# Reading a minibinder interface on a secreted Puccinia protein

A tyrosine, offering both an aromatic face and a hydrogen-bonding hydroxyl, marked the strand running through this binding site. Loops and short helices made up the rest of the surface. The target was a secreted protein from the rust fungus Puccinia, or possibly one domain of it, and the binder was a helical miniprotein of 75 residues.

Target sequence: MQFLGISKGSLVVSMYLIVACTANTPYFECSTYPYCVTKDISVSPMKYNFLWATPTLATDTWTCNGALLHACCVHPTGFLNARKHKRPLILDSNQFYNTFQCTEV

Starting binder: SNDEMKLLIKLLKYLVKETYDQLIWLKKQLKELKKQGGGNPSIKKKIKETKEDIKDSKEDLVKFIIFYIIALANQ

This is the structural model for those sequences.
Amino acid sequence: MQFLGISKGSLVVSMYLIVACTANTPYFECSTYPYCVTKDISVSPMKYNFLWATPTLATDTWTCNGALLHACCVHPTGFLNARKHKRPLILDSNQFYNTFQCTEV
Amino acid sequence: SNDEMKLLIKLLKYLVKETYDQLIWLKKQLKELKKQGGGNPSIKKKIKETKEDIKDSKEDLVKFIIFYIIALANQ
Repeated sequence: MQFLGISKGSLVVSMYLIVACTANTPYFECSTYPYCVTKDISVSPMKYNFLWATPTLATDTWTCNGALLHACCVHPTGFLNARKHKRPLILDSNQFYNTFQCTEV
Repeated sequence: SNDEMKLLIKLLKYLVKETYDQLIWLKKQLKELKKQGGGNPSIKKKIKETKEDIKDSKEDLVKFIIFYIIALANQ
């Protein structure tokens, strides 16, 4: 009997699906690059800490855990690369609004 | 289940799209960093990190495309 190998990509996708099924947070629409963010308003310019957005069954619809804010960016932010290397992705307001063309949704 | 397969396909399509666009964006950033010059230690470090991220994104893109094709075949 042979076990089929499970690649790292398959495990990542499986874990993502499990989180999506257990999420209890408001939904948001984003046809480009969705993220969940926390915002540090104690500094100027403001800083956004980026976290995973979870897919739902509805088209272009995503959800976040808890009271996280919803972000939709025109350009990818390098979030996957940051997570792969265990680095936080933190953007200032200029990077958020201008470099990656993100909006709070 | 059918819902689980739909979510898997949606996630894989998103991962392929994001990884492809990230790769294009990283190549553009690498070009800009090289214009600033690699003599500066801070810029040199960013160039090295960007090259590694490009390598990672290429590897991930291949994996996500393969998984996407397999998922579609099992739809």

All structures and outcomes here are a structural model's predictions, plausible but never checked by experiment. Each variant was made from, and compared with, the best design so far, called the template. Substitutions always refer to the binder, and because they came in pairs, an outcome belonged to both together.

## Helix 1 along the target's strand and loops

The first variant combined E18→Y and F67→S, and was predicted to be tolerated. On helix 1, E18 had rested against target Y33 and L80 and hydrogen-bonded to Y35. The tyrosine kept all of this, reached P76 and bonded to the backbone of target T77, G78 and F79. On helix 2, serine gave up the phenylalanine's contact with target G9 and S10. These effects may have cancelled, and the template was unchanged.

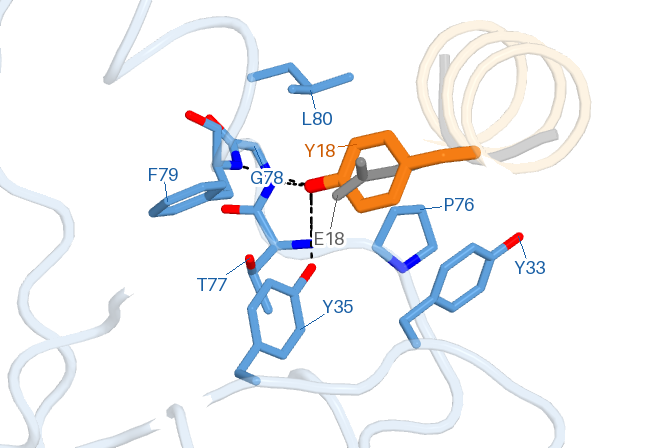
E18→Y beside target Y33, Y35 and P76 to L80, with the old side chain in gray, the new one in orange and target residues in blue. These views use one predicted model apiece and draw its polar contacts as dashes; the discussion ignores those that don't recur across predictions.

D3→M with L11→I also left predicted binding about level. Methionine lay against target L57 as aspartate had, suggesting that this contact needed no charge. Isoleucine, still hydrophobic but branched differently from leucine, kept target Y16 and exchanged V13 for L17 and P55. Neither was adopted.

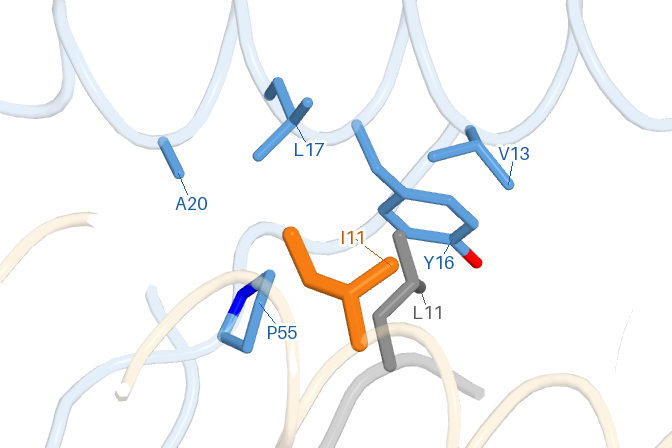
L11→I with target V13, Y16, L17 and P55.

Y14→F together with E18→F gave a predicted loss, and the model could no longer place the binder reliably. Y14 had nestled against target P34 and W62. Both new rings lacked a hydroxyl, so position 18 could not make the bond to target Y35 that glutamate and tyrosine had made. Without a dependable structure, however, the cause remained open.

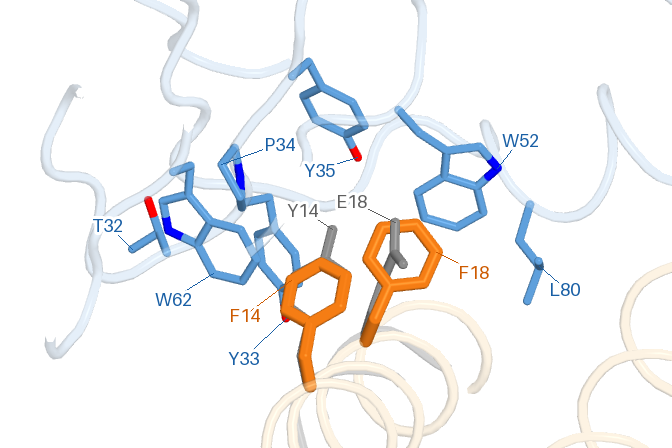
Y14→F and E18→F among target Y33, P34, Y35, W62 and L80.

The pair L8→M and K10→W was predicted to diminish binding, with the binder's position uncertain. L8 had touched target V13 and L17, and methionine was a mild replacement. K10 had lain along target P55 and donated hydrogen bonds to the backbone of T56, A58 and T61. A rigid indole could hardly copy that arrangement, which made it the likelier culprit.

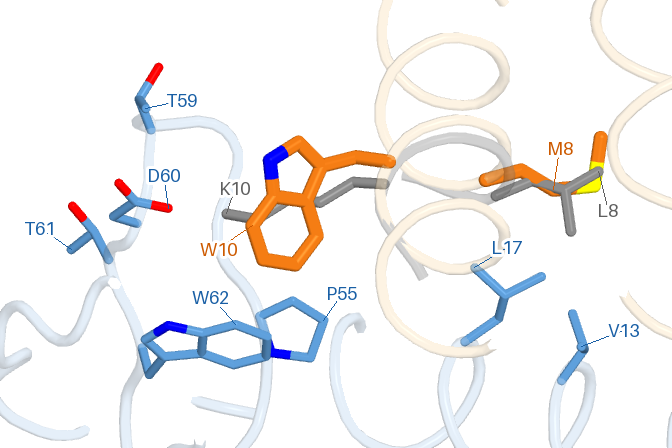
L8→M and K10→W near target V13, L17, P55, T61 and W62.

A predicted loss followed L7→E and D53→E, again without a trustworthy complex. L7 had covered target T56 and L57, where a carboxylate would probably be costly to bury. On helix 2, D53 had met target N81 and formed a salt bridge with R87. Glutamate preserved that charge but lengthened its reach, and either change could have contributed.

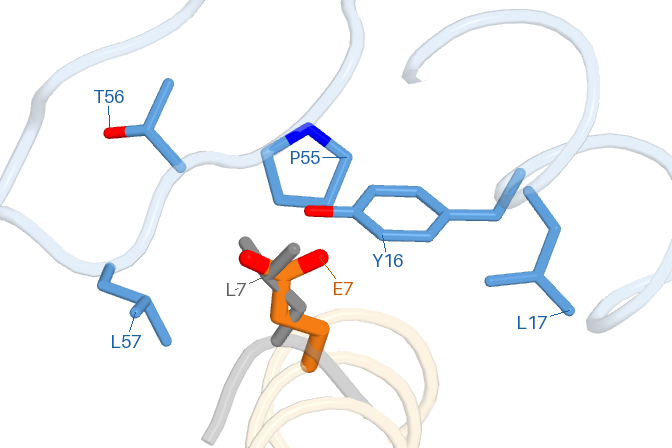
L7→E beside target P55, T56 and L57.

E18→M with Q22→N was predicted to boost binding. Methionine replaced the hydrogen bond to target Y35 with nonpolar contact across Y33, Y35 and L80, a plausible fit for a flexible side chain among rings and a leucine. The shorter amide at 22 stayed against target P76 but bonded to N81 instead of the G78 backbone. Nearby, binder Y14 gained a bond to the target's P34 backbone, and binder L15 reached target W52. This variant became the template.

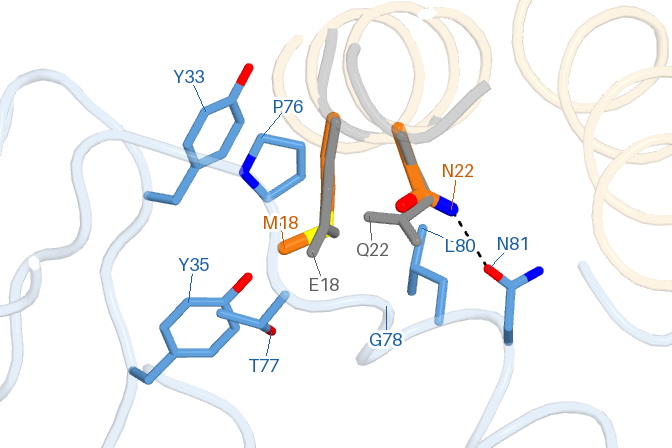
E18→M and Q22→N with target Y33, Y35, P76, G78, L80 and N81.

## Polar and hydrophobic contacts on both helices

K10→L and D60→V brought a large predicted loss, and no reliable binding arrangement emerged. Leucine had no amino group to offer the backbone of target T56, A58 and T61. Valine likewise could not maintain the salt bridge from binder D60 to target K84. Each helix thus gave up a charged contact, and their separate costs could not be resolved.

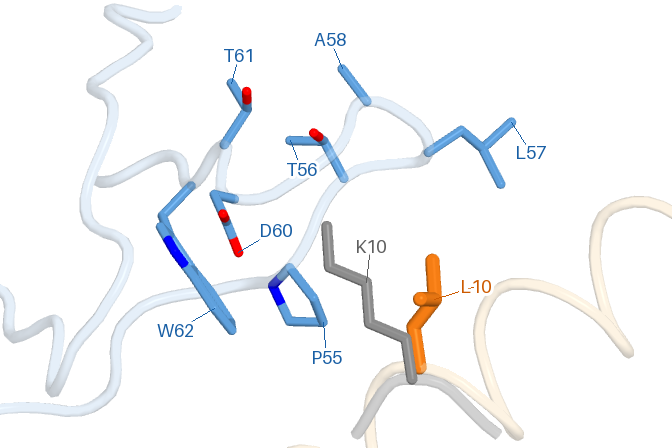
K10→L at the target loop spanning P55 to W62.

Combining K10→Y with F67→V was predicted to be severely damaging, and the binder's placement was again doubtful. F67 made no lasting target contact in this template, which pointed toward position 10. Tryptophan, leucine and tyrosine had now all appeared there in losing variants. The simplest inference was that the target loop favored a slender, positive side chain able to reach its backbone carbonyls.

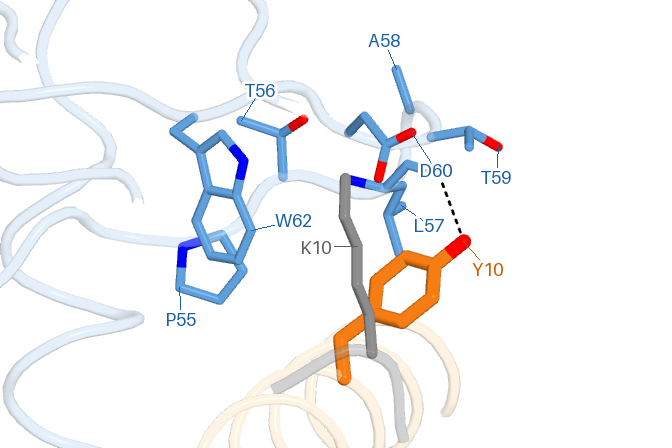
K10→Y near target P55, T56, A58 and W62.

For L11→M with L26→F, the prediction was a loss. L11 had no persistent partner in this template, whereas methionine reached target W52 and P55. At 26, phenylalanine pressed against target N81, which leucine had only grazed, and binder K17 traded its hydrogen bond to target Y33 for one to the S31 backbone. The added contacts did not explain the loss, although a ring may have been a poor neighbor for the N81 amide.

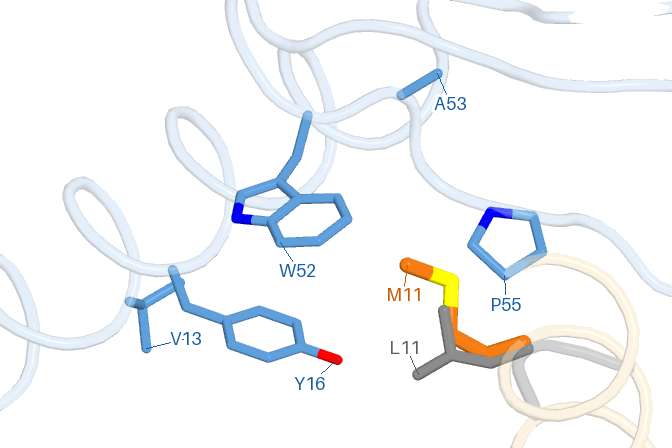
L11→M with target Y16, W52 and P55.

M18→Y and S57→K were predicted to diminish binding sharply, leaving no well-defined complex. Methionine's fit among target Y33, Y35 and L80 was given up, as was the serine on helix 2 that had bonded to target N81. Since tyrosine at 18 had been tolerated in an earlier background, suspicion fell more on the lysine, a long, positive side chain introduced near target K84 and R87.

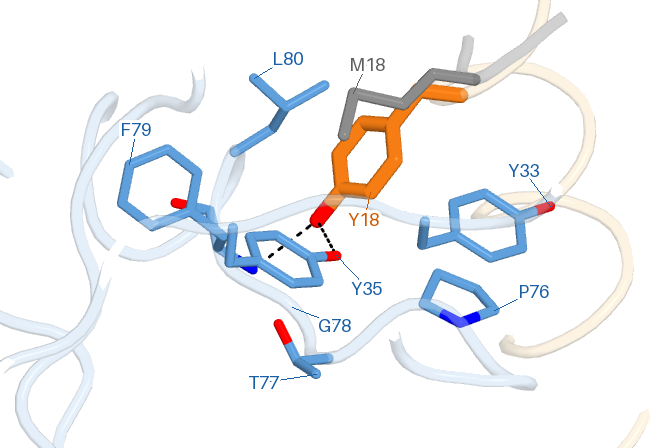
M18→Y among target Y33, Y35, P76 and L80.

The variant carrying K17→D and D21→W showed a predicted loss and could not be positioned with confidence. Both original residues had hydrogen-bonded to target Y33, and D21 had also rested against it. Reversing one charge and replacing the other with a bulky ring probably disturbed the polar setting of that tyrosine.

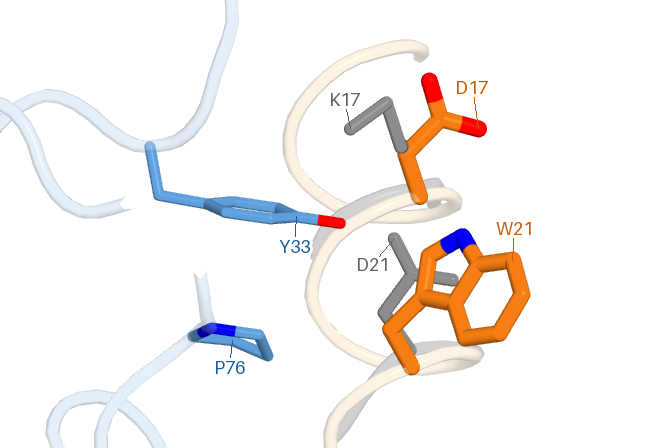
K17→D and D21→W beside target Y33 and P76.

## Around the target's N81 and Y33

N22→Q with L26→N produced a large predicted gain. The restored glutamine stayed against target P76 and recovered its bond to the G78 backbone. One helical turn along, N26 took over hydrogen bonding to target N81, where leucine had contributed little contact. The two amides could apparently satisfy both partners at once, whereas position 22 had previously served one or the other. Both substitutions entered the template.

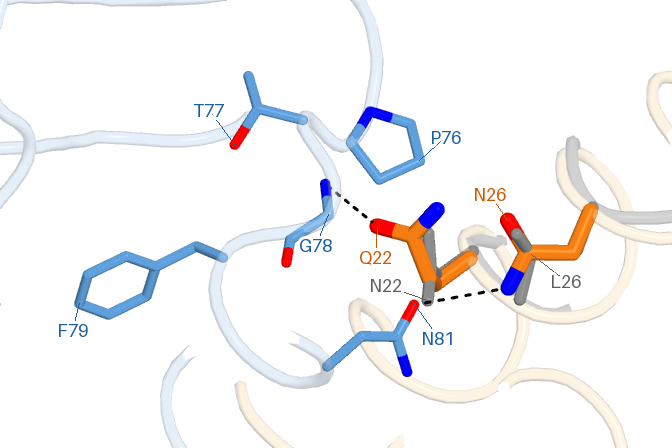
N22→Q and L26→N with target P76, G78 and N81.

Q22→H plus D53→E was predicted to be strongly damaging. Histidine spread over target P76, T77 and G78 and bonded to the T77 backbone and N81, while E53 formed a salt bridge with target R87. However, the bond to the G78 backbone disappeared, and binder N26 and S57 both lost their bonds to target N81. The new contacts seemed to have displaced a better-matched network.

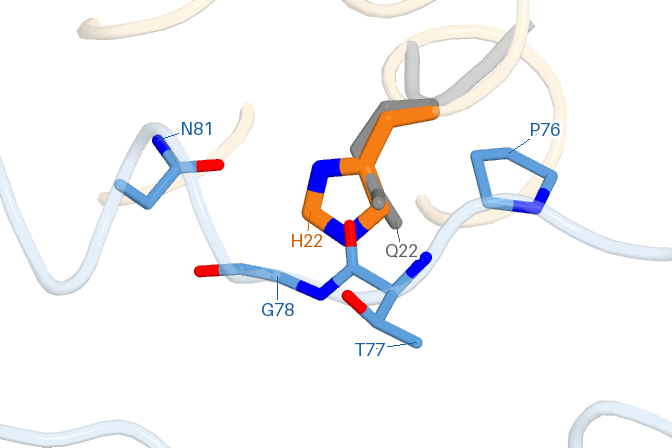
Q22→H near target P76, T77, G78 and N81, with the old binder laid onto the new pose.

K17→F and S57→N were predicted to be advantageous. K17 had by now only brushed target Y33, and F17 hydrogen-bonded to it through the binder's backbone, a bond that did not involve the new ring. N57 merely skirted target N81, losing serine's bond. Elsewhere, binder L7 reached target P55 and binder D56 gained a salt bridge with target K84, so the benefit may have come from a small shift in seating. The pair was carried forward as the template.

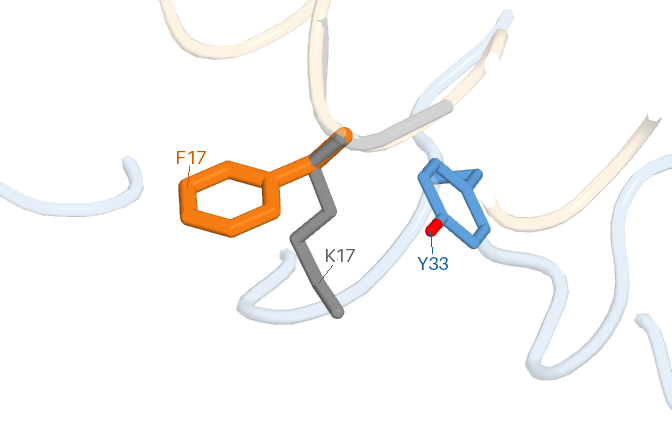
K17→F beside target Y33, with the old binder laid onto the new pose.

Y14→Q with K44→A made no appreciable predicted difference. Y14 had contacted target Y33, P34 and W62 and bonded to the P34 backbone. Glutamine kept W62 and bonded to the target's T32 backbone instead, though binder M18 lost touch with target Y35. Position 44, on helix 2, had no stable target contact with either side chain. The template was retained.

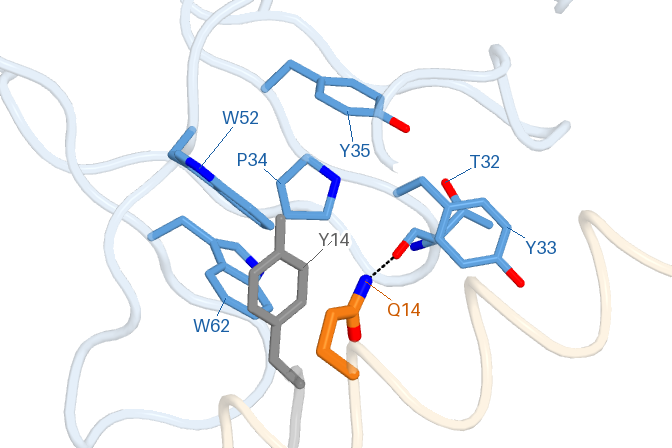
Y14→Q among target T32, Y33, P34 and W62.

Y14→Q, this time paired with D53→N, was again predicted to be tolerated. Glutamine made the same contacts, strengthening the inference that a polar side chain reaching the target backbone could stand in for the ring. N53 stayed against target N81 and added a bond through its own backbone. Meanwhile, target K84 lost its salt bridge to binder D56 and had the like charge of binder K63 close by. The variant was not adopted.

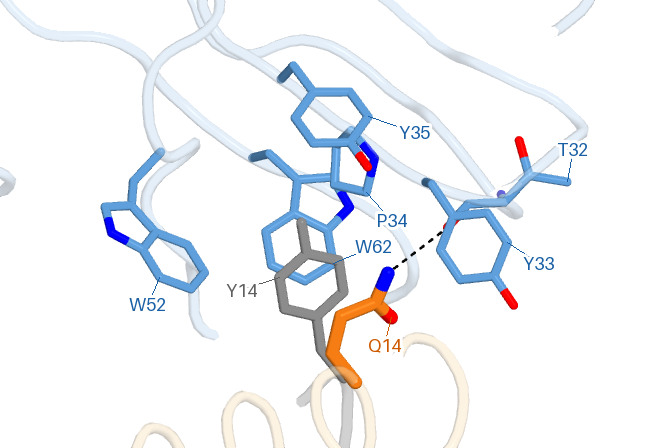
Y14→Q with target T32, P34, Y35 and W62.

With Q22→N and N57→D, binding was predicted to diminish. N22 kept target P76 and the G78 backbone bond, and both new residues hydrogen-bonded to target N81. Yet binder W25 left target P76, binder E59 lost its salt bridge to target K84, and binder D60 no longer lay against that lysine. N22 had earlier been part of a gain, so its value probably depended on its neighbors, and further bonds to N81 did not appear to repay the lost contacts.

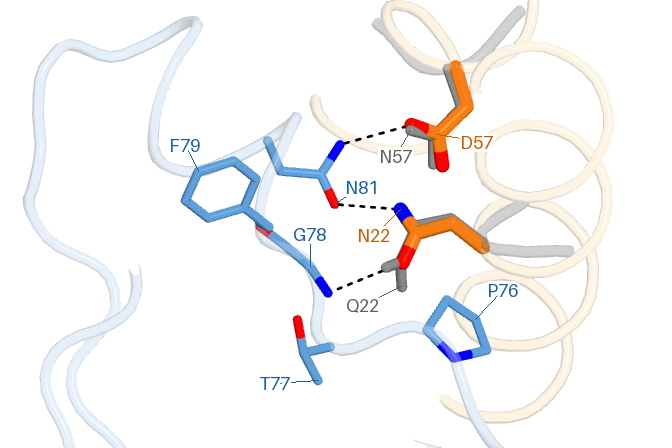
Q22→N and N57→D around target P76, G78 and N81.

D21→M and N57→Y led to a large predicted loss, with no dependable placement of the binder. Methionine removed the carboxylate that had bonded to target Y33 while sitting against P76. Tyrosine added bulk close to target N81. Large residues at either position had appeared in earlier losses, so both remained suspects.

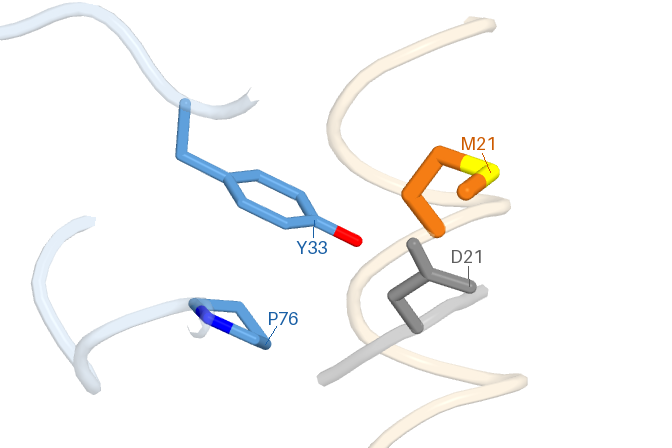
D21→M beside target Y33 and P76.

T19→A with D53→N was predicted to be neutral. Alanine, like threonine, only skimmed target L80, and N53 again made a backbone bond to target N81. Binder F64 gained contact with target L80 as binder L15 lost it. Binder K63 again approached target K84, which lost its salt bridge to binder D56 and its close contact with binder D60. These exchanges apparently balanced, and the template stood.

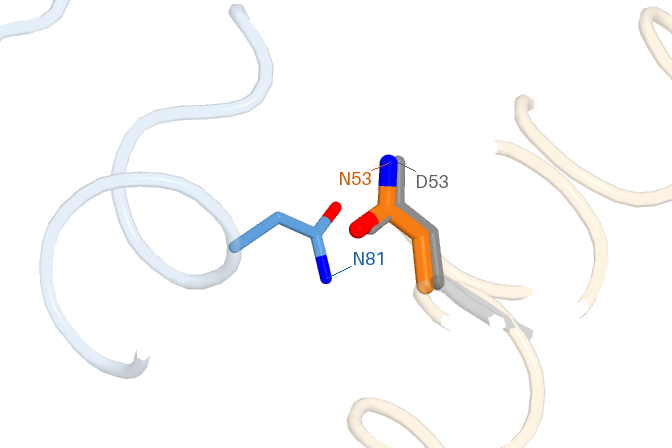
D53→N beside target N81.

## The whole interface

The best design overall carried K17→F, E18→M, L26→N and S57→N, with Q22 back at its starting identity. It represented a large predicted gain over the starting binder, and its interface was modelled with confidence.

Final binder: SNDEMKLLIKLLKYLVFMTYDQLIWNKKQLKELKKQGGGNPSIKKKIKETKEDIKDNKEDLVKFIIFYIIALANQ

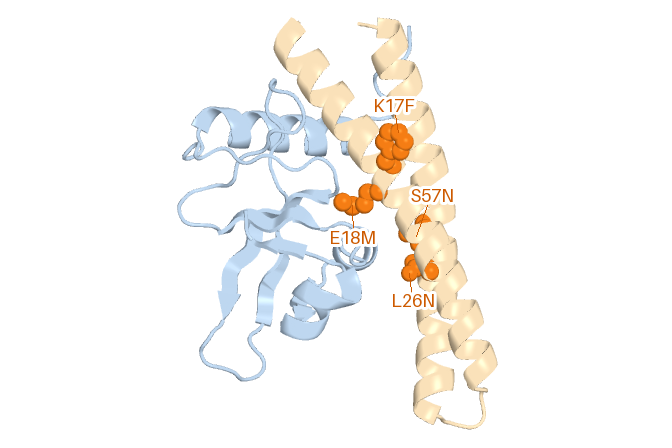
The final complex, with the target in pale blue, the binder in pale orange and the side chains that differ from the start as orange spheres.

The predictions favored a binder whose helix 1 carried most of the interface. At one end, hydrophobic L7 covered target P55 to L57, and K10 bonded to that loop's backbone. In the middle, they favored tyrosine or glutamine at 14 against target W62, L15 against W52 and L80, and methionine at 18 among Y33, Y35 and L80. Binder D21 supplied a small acidic partner for target Y33, and phenylalanine suited position 17. Further along, the preferred arrangement was Q22 for the target's G78 backbone and N26 for N81, with binder W25, never varied, against target H75, P76, T99 and F100.

On helix 2, the predictions favored acidic D56, E59 and D60 around target K84, aspartate or asparagine at 53, and a small, neutral polar residue at 57. With the caution that substitutions were always paired, they argued against replacing K10, putting charge at 7, bulky nonpolar groups at 21 or 26, histidine at 22, glutamate at 53, or a large or charged residue at 57. Added contacts alone did not ensure a predicted gain, particularly when they displaced the hydrogen bonds and salt bridges around target G78, N81 and K84.